Interviewer: The target is the RGS domain of rat Regulator of G-protein signaling 7: GMDEALKDPVGREQFLKFLESEFSSENLRFWLAVEDLKKRPIREVPSRVQEIWQEFLAPGAPSAINLDSKSYDKTTQNVKEPGRYTFEDAQEHIYKLMKSDSYPRFIRSSAYQELL

The starting design is an 86-residue minibinder: GMSRKEKKKQLKKDKDLFSEYQETIASHKSQLKLLQDDYDDIKGKSKEIAAKIFQLIEKQKKKIEYAKMMRDKYKQEVKDLEAELN

The predicted pose of the binder on its target:
Amino acid sequence: GMDEALKDPVGREQFLKFLESEFSSENLRFWLAVEDLKKRPIREVPSRVQEIWQEFLAPGAPSAINLDSKSYDKTTQNVKEPGRYTFEDAQEHIYKLMKSDSYPRFIRSSAYQELL
Amino acid sequence: GMSRKEKKKQLKKDKDLFSEYQETIASHKSQLKLLQDDYDDIKGKSKEIAAKIFQLIEKQKKKIEYAKMMRDKYKQEVKDLEAELN
């Protein structure tokens, strides 16, 4: 399933290429950035949180992710006290979106079928 | 160019891509509707959040237009290959 694909570097790259073909790669890029944040040294966390916020969530973000207003509001509050888990609710929302929408299309795609 | 066998293989691939972009258009339109509903709910409650959702709406419209362009591209390629094979 999607969990297994996201653990495998080849699977991630193929899914990323699929999302690029749909002009929607920001969701996976955000998800991966948050996974990386969880692994960074504590001293790097505040600056990395700000970078993720500016890229994916801030007004005018170049790679704006599709969050509902409630998730966006909560994340905006969390960024004020940055930590490794600042984006947990947003990450879960984006994961569920990909799992219910993009991933089913990916596994039916011609690109995925050629891998099999 | 292409042999008849190669044209049939490409035709199958192009038909699959056409179908994939049709599904993508439908999905993007469903997401657009959800964003529009969310915008309507929030616009009287928070100008800041409403502006963010509006940004997402405009981005979603661009995703739909791109997907339509790609669907139309593969629709034309299918037509061209079918004409060559008949």
């Amino acid at each position: 399933g999607m969990d297994e694909a996201l653990k495998d570097p080849v699977g991630r790259e193929q899914f990323l290429k699929f999302l690029e073909s749909e002009f929607s790669s920001e969701n996976l890029r955000f998800w991966l950035a948050v996974e990386d944040l969880k692994k960074r040294p504590i001293r790097e966390v505040p600056s990395r949180v700000q970078e993720i916020w500016q890229e994916f969530l801030a007004p005018g973000a170049p790679s704006a992710i599709n969050l509902d207003s409630k998730s966006y509001d909560k994340t905006t509050q969390n960024v004020k006290e940055p930590g490794r888990y600042t984006f947990e609710d947003a990450q879960e929302h984006i994961y569920k979106l990909m799992k219910s929408d993009s991933y089913p299309r990916f596994i039916r795609s011609s690109a995925y079928q050629e891998l099999l | 160019g292409m042999s008849r066998k190669e044209k049939k293989k490409q035709l199958k691939k192009d038909k699959d891509l056409f179908s994939e972009y049709q599904e993508t258009i439908a999905s993007h339109k469903s997401q657009l509707k959800l964003l529009q509903d969310d915008y309507d709910d929030i616009k009287g409650k928070s100008k800041e959040i409403a502006a963010k959702i509006f940004q997402l709406i405009e981005k979603q419209k661009k995703k739909i237009e791109y997907a339509k362009m790609m669907r139309d591209k593969y629709k034309q390629e299918v037509k061209d290959l079918e004409a060559e094979l008949n």

Where do they meet?

Designer: Binder helix 1 runs past target Ser21, Glu22, Asn66, Ser69 and the stretch from Asp101 to Ser110. Helix 2 faces target Phe23, Glu26 and the region from Gly60 to Asp73. All structures and binding effects here are computed predictions, not experimental findings. Each mutant is built on and compared with the reference, the best design so far.

Interviewer: What happens with Glu23Asp and Leu56Arg?

Designer: Glu23, in helix 1, forms a salt bridge with target Arg108, and Leu56, in helix 2, rests against target Ala64 and Asn66. Predicted binding is far weaker. No reliable binding arrangement emerges, perhaps because a long, charged arginine suits the leucine's spot poorly.

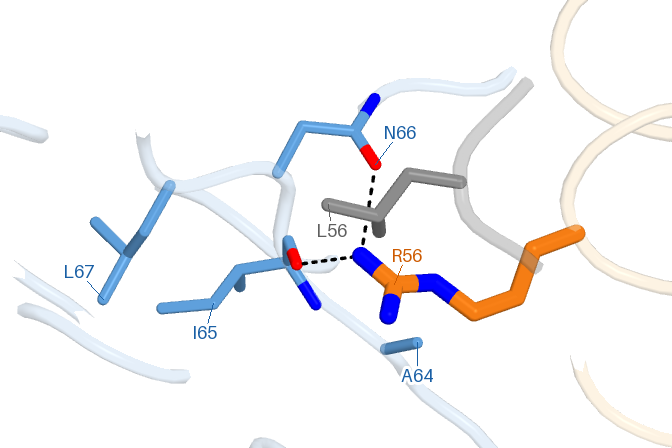
Leu56Arg beside target Ala64, Ile65, Asn66 and Leu67, with the old side chain gray, the new one orange and the target's residues blue. Each close-up shows one of several predicted models, with close polar atoms joined by dashes; the text follows the consensus of the predictions, so the two can differ.

Interviewer: And Ser27Lys with Gln31Asn?

Designer: Both helix 1 residues hydrogen-bond to target Asp101, with Ser27 also reaching target Arg105 and Gln31 target Asn66. The pair is expected to reduce affinity. The binder's placement becomes uncertain; lysine may repel Arg105, and asparagine may fall short.

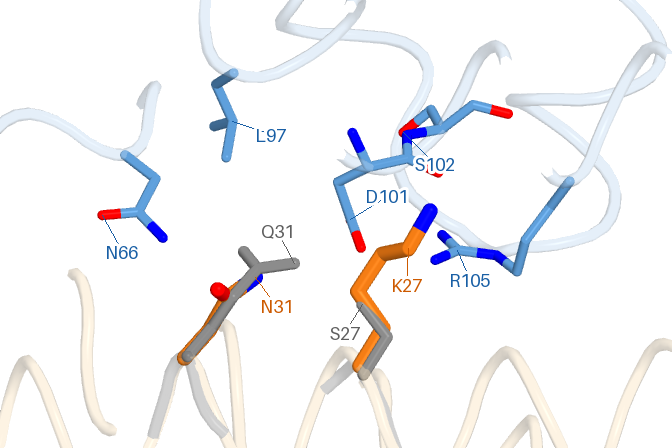
Ser27Lys and Gln31Asn, overlaid on the reference pose, near target Asn66, Asp101 and Arg105.

Interviewer: What about Ser27Glu with Ile53Tyr?

Designer: Ser27 has those same bonds, while Ile53, in helix 2, lies against target Ser69. Computed binding goes down sharply. There is no dependable pose, and either larger side chain could crowd the interface.

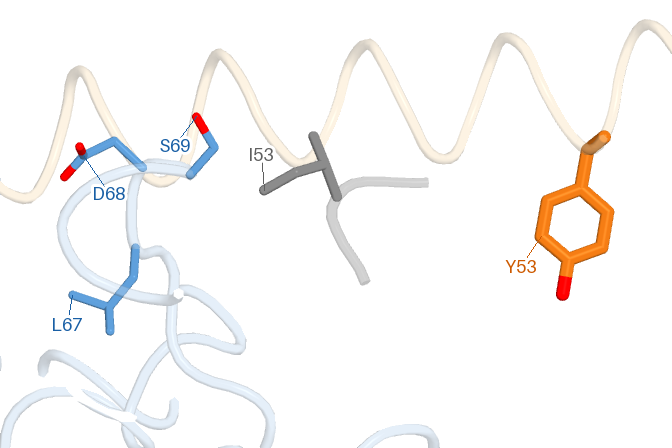
Ile53Tyr, overlaid on the reference pose, near target Leu67, Asp68 and Ser69.

Interviewer: Tyr21Thr and Leu35Ser?

Designer: On helix 1, Tyr21 hydrogen-bonds to the backbone of target Ser21, and Leu35 leans on target Asn66. This mutant is expected to be a much weaker binder. It finds no clear seat, plausibly because the shorter side chains cannot reach those partners.

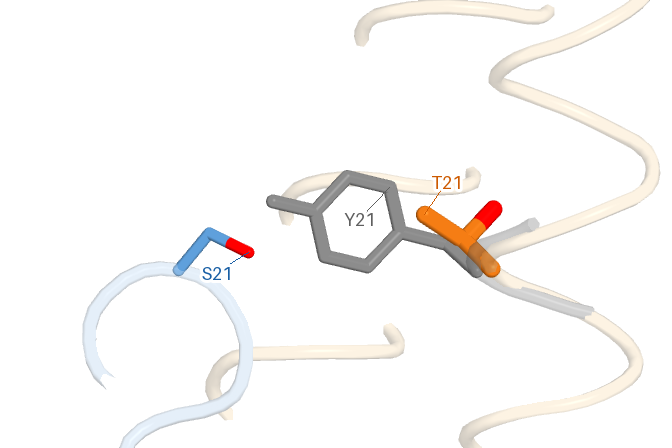
Tyr21Thr, overlaid on the reference pose, near target Ser21.

Interviewer: How do Leu35Val and Lys63Gln fare?

Designer: Leu35 contacts target Asn66, while Lys63, in helix 2, lies against target Phe23 and pairs with target Glu26. The combination is predicted to be very damaging. New contacts cannot be assigned, but glutamine lacks the charge for that salt bridge, which may contribute.

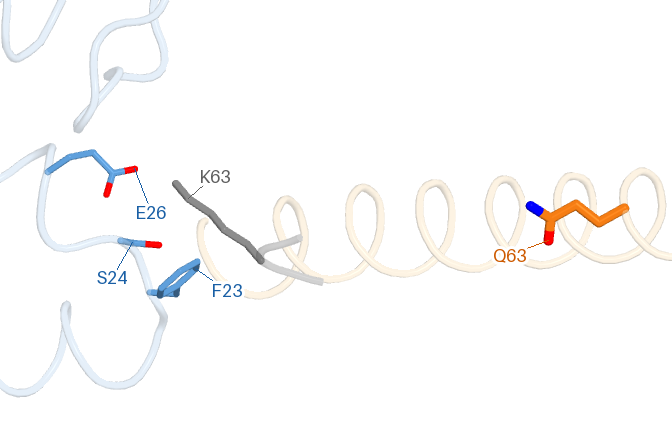
Lys63Gln, overlaid on the reference pose, near target Phe23, Ser24 and Glu26.

Interviewer: And Glu23Asp with Lys63Tyr?

Designer: The original residues form salt bridges with target Arg108 and Glu26, respectively. Predicted binding is much weaker. The pose is unsettled, possibly because both charge pairs are disturbed at once.

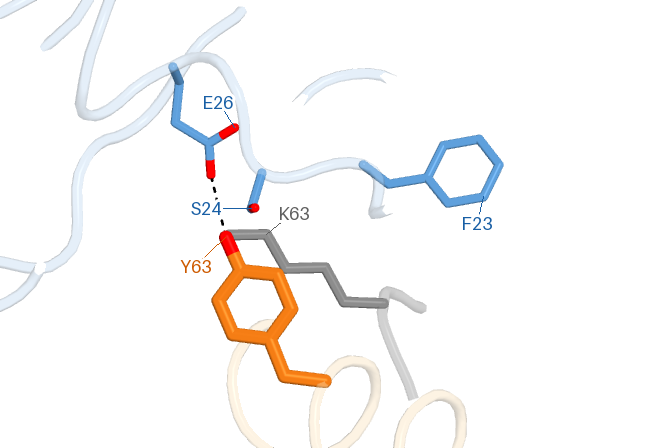
Lys63Tyr beside target Phe23, Ser24 and Glu26.

Interviewer: What about Ser30Arg and Lys59Asn?

Designer: Ser30, in helix 1, has no lasting target contact, and Lys59, in helix 2, pairs with target Glu26. Together the replacements are expected to enhance affinity greatly, and this mutant becomes the reference.

Arg30 forms a salt bridge with target Asp101, while Asn59 only grazes target Ala64. Elsewhere, binder Gln31 settles against target Leu97, Gln60 hydrogen-bonds to target Asn66, and Lys63 to the backbone of target Phe23. Binder Leu35 and Leu56 ease off target Asn66 and Ala64, respectively. The new bridge may anchor helix 1, though neither replacement can be credited alone.

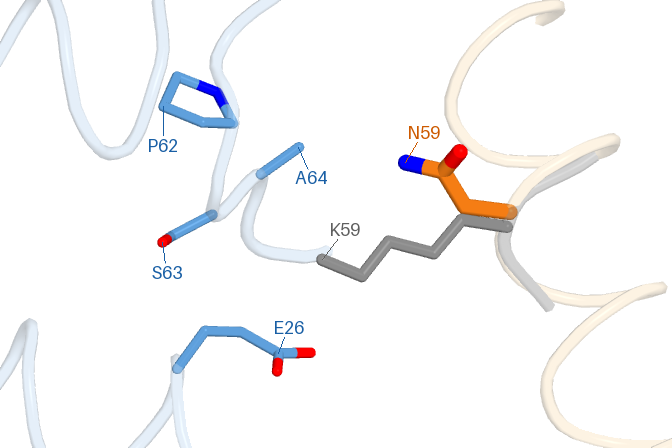
Lys59Asn beside target Glu26, Pro62, Ser63 and Ala64.

Interviewer: Gln55Ile and Tyr66Thr?

Designer: On helix 2, Gln55 hydrogen-bonds to the backbone of target Gly60, and Tyr66 covers target Phe23. Computed binding goes down steeply, leaving no trustworthy pose. Isoleucine's side chain cannot make that bond, and threonine may be too short to reach the ring.

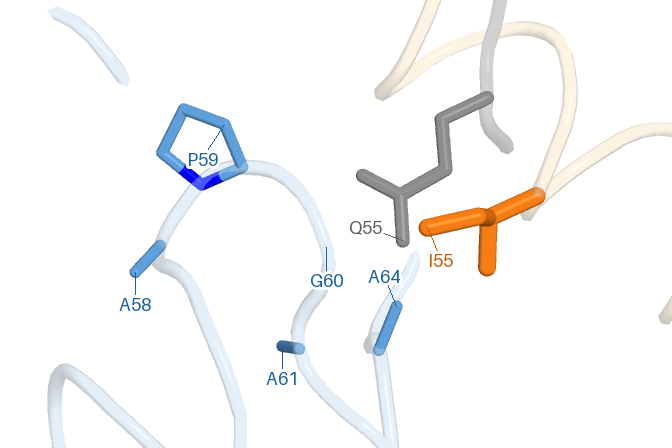
Gln55Ile beside target Pro59, Gly60 and Ala61.

Interviewer: What if Tyr21Thr is paired with Ile53Tyr?

Designer: Tyr21 bonds to the backbone of target Ser21, and Ile53 touches target Ser69. The pair is predicted to be highly damaging. The binder cannot be placed reliably, as in both earlier mutants carrying one of these replacements, so their separate effects remain unclear.

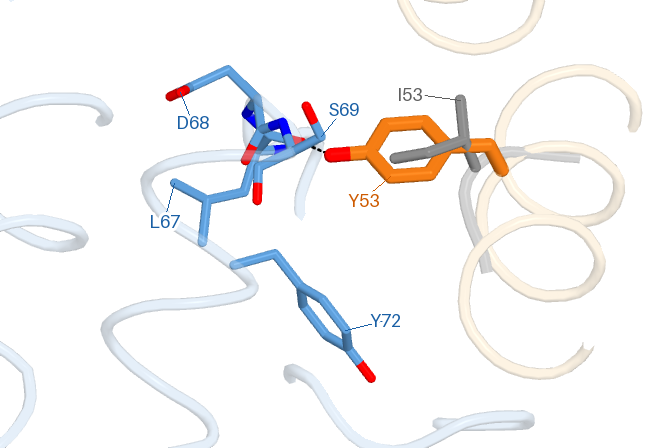
Ile53Tyr beside target Leu67, Asp68, Ser69 and Tyr72.

Interviewer: And Gln31Met with Lys52Gln?

Designer: Gln31 hydrogen-bonds to target Asn66 and touches target Leu97. Lys52, in helix 2, bonds to the target backbone at Leu57 and Ala58 and lies along target Tyr72. Predicted binding is far weaker. No firm pose emerges; methionine probably gives up the hydrogen bond, and glutamine may lack lysine's reach.

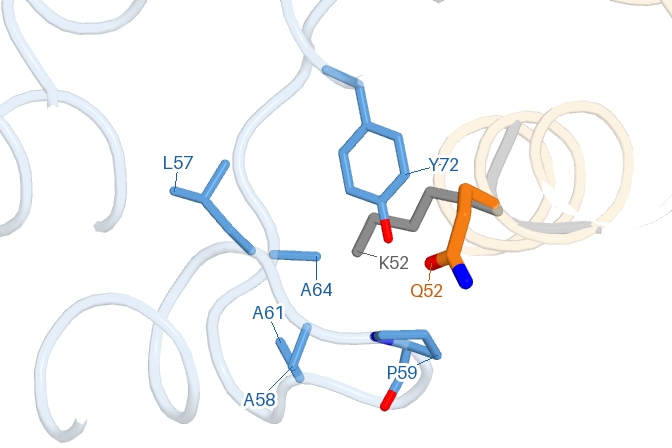
Lys52Gln, overlaid on the reference pose, near target Leu57, Ala58 and Tyr72.

Interviewer: How about Glu23Asp and Ser46Asp?

Designer: Glu23 pairs with target Arg108, while Ser46, in a binder loop, has no regular target partner. This is expected to reduce affinity greatly. Neither aspartate holds a target contact, and binder His28, Arg30 and Gln31 lose their links to target Glu22, Asp101 and Leu97, respectively. The local contacts do not explain that wider loosening.

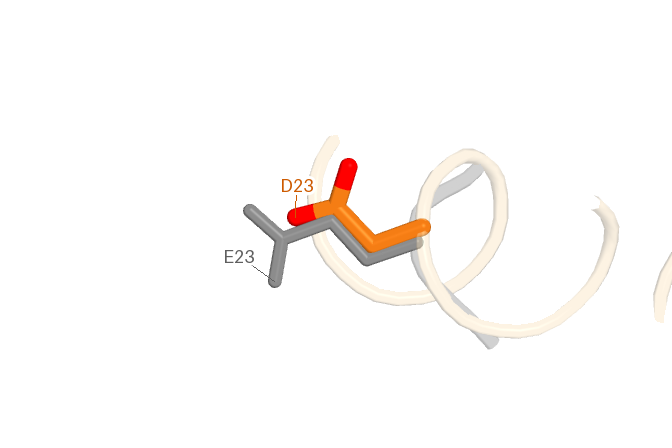
Glu23Asp, with the old binder overlaid on the new pose and no target residue near enough to draw.

Interviewer: Leu17Asp with Leu35Phe?

Designer: Both helix 1 leucines only brush the target, Leu17 at its Ser110 and Leu35 at its Asn66 and Leu67. The mutant is expected to be a far weaker binder. Asp17 still skims Ser110, Phe35 presses on Asn66, and binder Leu56 regains target Ala64. However, binder His28, Arg30 and Asp38 lose contacts with target Glu22, Asp101 and Asp68, respectively, which may outweigh the added packing.

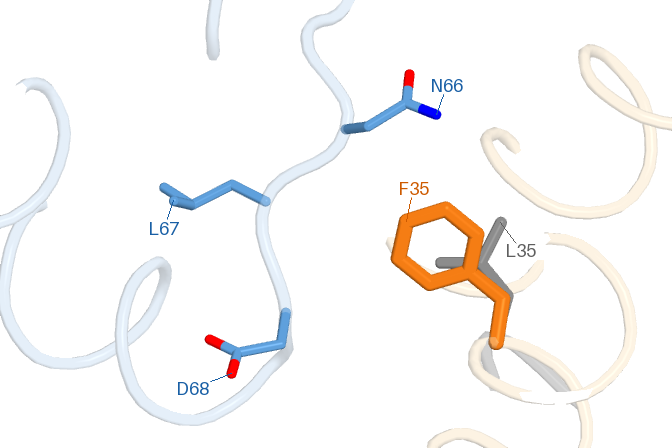
Leu35Phe beside target Asn66, Leu67 and Asp68.

Interviewer: What do Thr24Val and Leu56Gln do?

Designer: Thr24, in helix 1, hydrogen-bonds to target Glu22 and Arg105, and Leu56 rests on target Asn66. Computed binding goes down a long way. The arrangement is uncertain, but losing threonine's hydroxyl or leucine's nonpolar surface could be responsible.

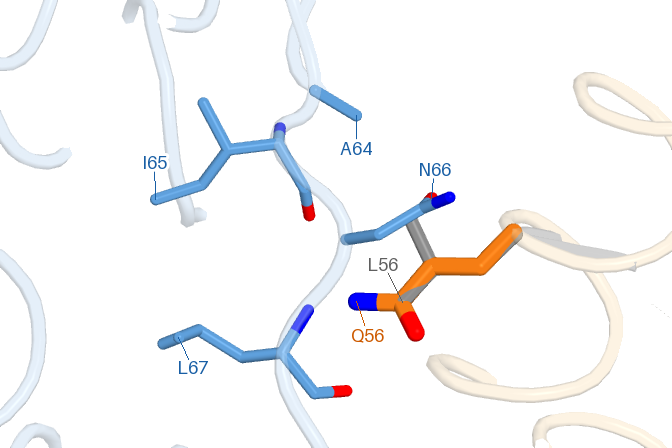
Leu56Gln, overlaid on the reference pose, near target Ala64 and Asn66.

Interviewer: And Glu23Asp with Tyr66Lys?

Designer: Glu23 bridges to target Arg108, and Tyr66 sits against target Phe23. The pair is predicted to be advantageous, making this the new reference.

Asp23 loses the bridge and merely grazes target Arg105. Lys66 keeps the contact with Phe23, presumably through its long hydrocarbon stem. Binder Met70 joins it there, and Tyr21 now nestles against target Ser21. Since Glu23Asp also appears in three mutants with weaker predicted binding, the lysine is the likelier contributor, but no mutant isolates it.

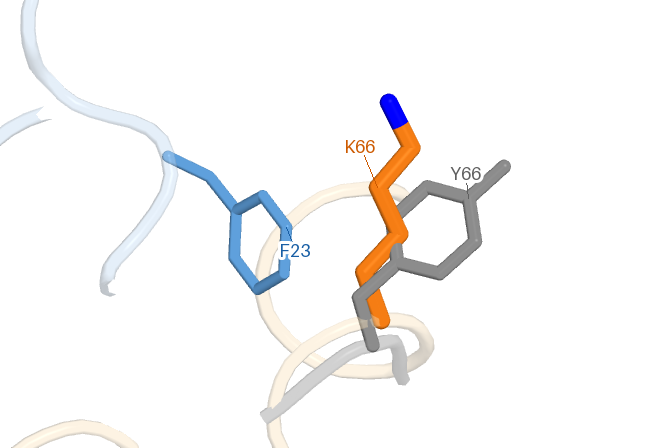
Tyr66Lys beside target Phe23.

Interviewer: What about Leu35Thr and Lys66Thr?

Designer: Leu35 lightly touches target Asn66 and Leu67, and Lys66 lies on target Phe23. Predicted binding is much weaker. Thr35 hydrogen-bonds to Asn66 and Thr66 still meets Phe23, yet binder Lys13 loses its salt bridge to target Glu114, Tyr21 its packing on target Ser21, and Thr24 its bond to target Glu22. That suggests helix 1 shifts.

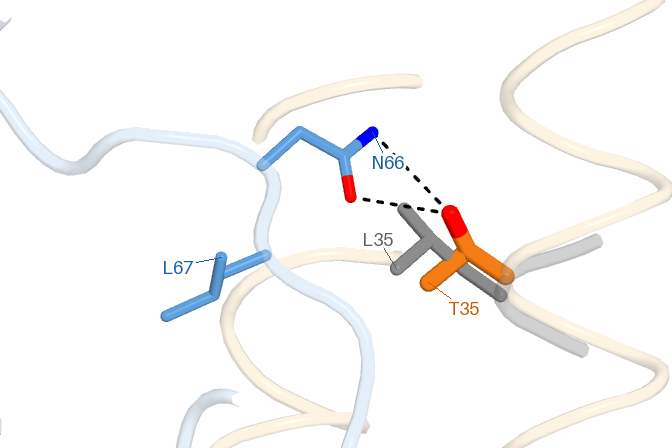
Leu35Thr beside target Asn66 and Leu67.

Interviewer: And Leu35Phe with Leu56Met?

Designer: Leu35 has those same light contacts, and Leu56 rests on target Asn66. The pair is predicted to be tolerated, with essentially no change, so the reference stays. Phe35 fits against target Asn66 and Leu67, and Met56 against target Ala64. Binder Lys63 gains a hydrogen bond to Asn66, while Gln31 leaves target Leu97. Gains and losses seem to cancel.

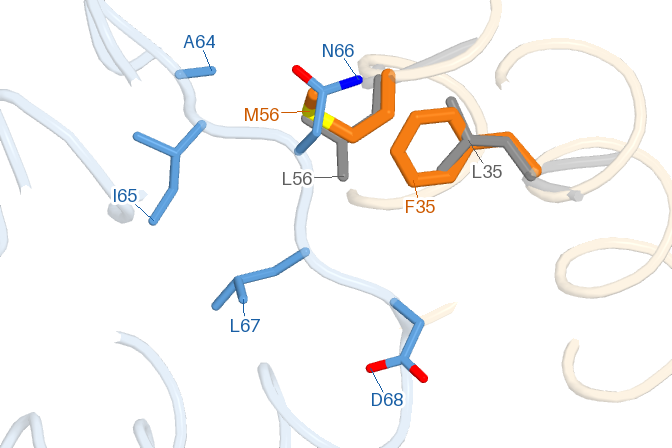
Leu35Phe and Leu56Met beside target Ala64, Asn66 and Leu67.

Interviewer: Which design is best overall?

Designer: The one carrying Glu23Asp, Ser30Arg, Lys59Asn and Tyr66Lys, whose predicted binding is far stronger than the starting design's: GMSRKEKKKQLKKDKDLFSEYQDTIASHKRQLKLLQDDYDDIKGKSKEIAAKIFQLIENQKKKIEKAKMMRDKYKQEVKDLEAELN

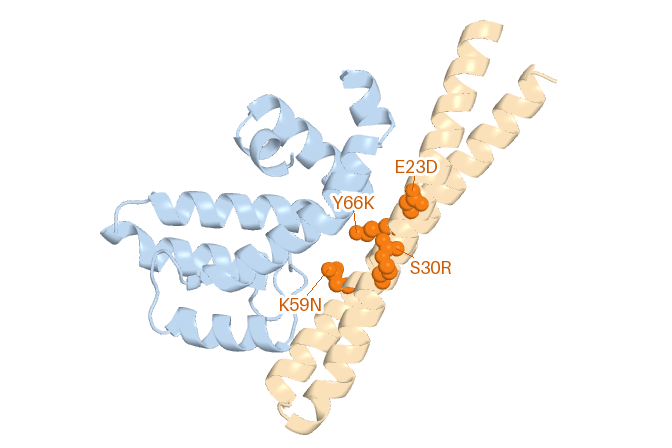
The final complex, with the target pale blue, the binder pale orange and side chains that differ from the start as orange spheres.

Interviewer: So what does this target want from a binder?

Designer: The predictions favor a largely polar face on helix 1. Ser27 and Arg30 engage target Asp101, while Tyr21, Thr24 and His28 hydrogen-bond to target Ser21 and Glu22. Gln31 bonds to target Asn66, Glu20 to target Ser110 and Asp38 to target Ser69.

On helix 2, they favor hydrogen-bond donors at 52 and 55 for the target backbone, isoleucines at 49 and 53 against target Ser69, and a nonpolar leucine or methionine at 56. Long side chains, Lys63, Lys66 and Met70, gather around target Phe23, with Lys63 also pairing with target Glu26. The salt bridges from binder positions 23 and 59 appear dispensable.

Because replacements come in pairs, the warnings are tentative. The predictions disfavor long charged residues at binder position 27, tyrosine at 53, arginine or glutamine at 56, losing lysine at 63, and small side chains at 21, 35 or 66.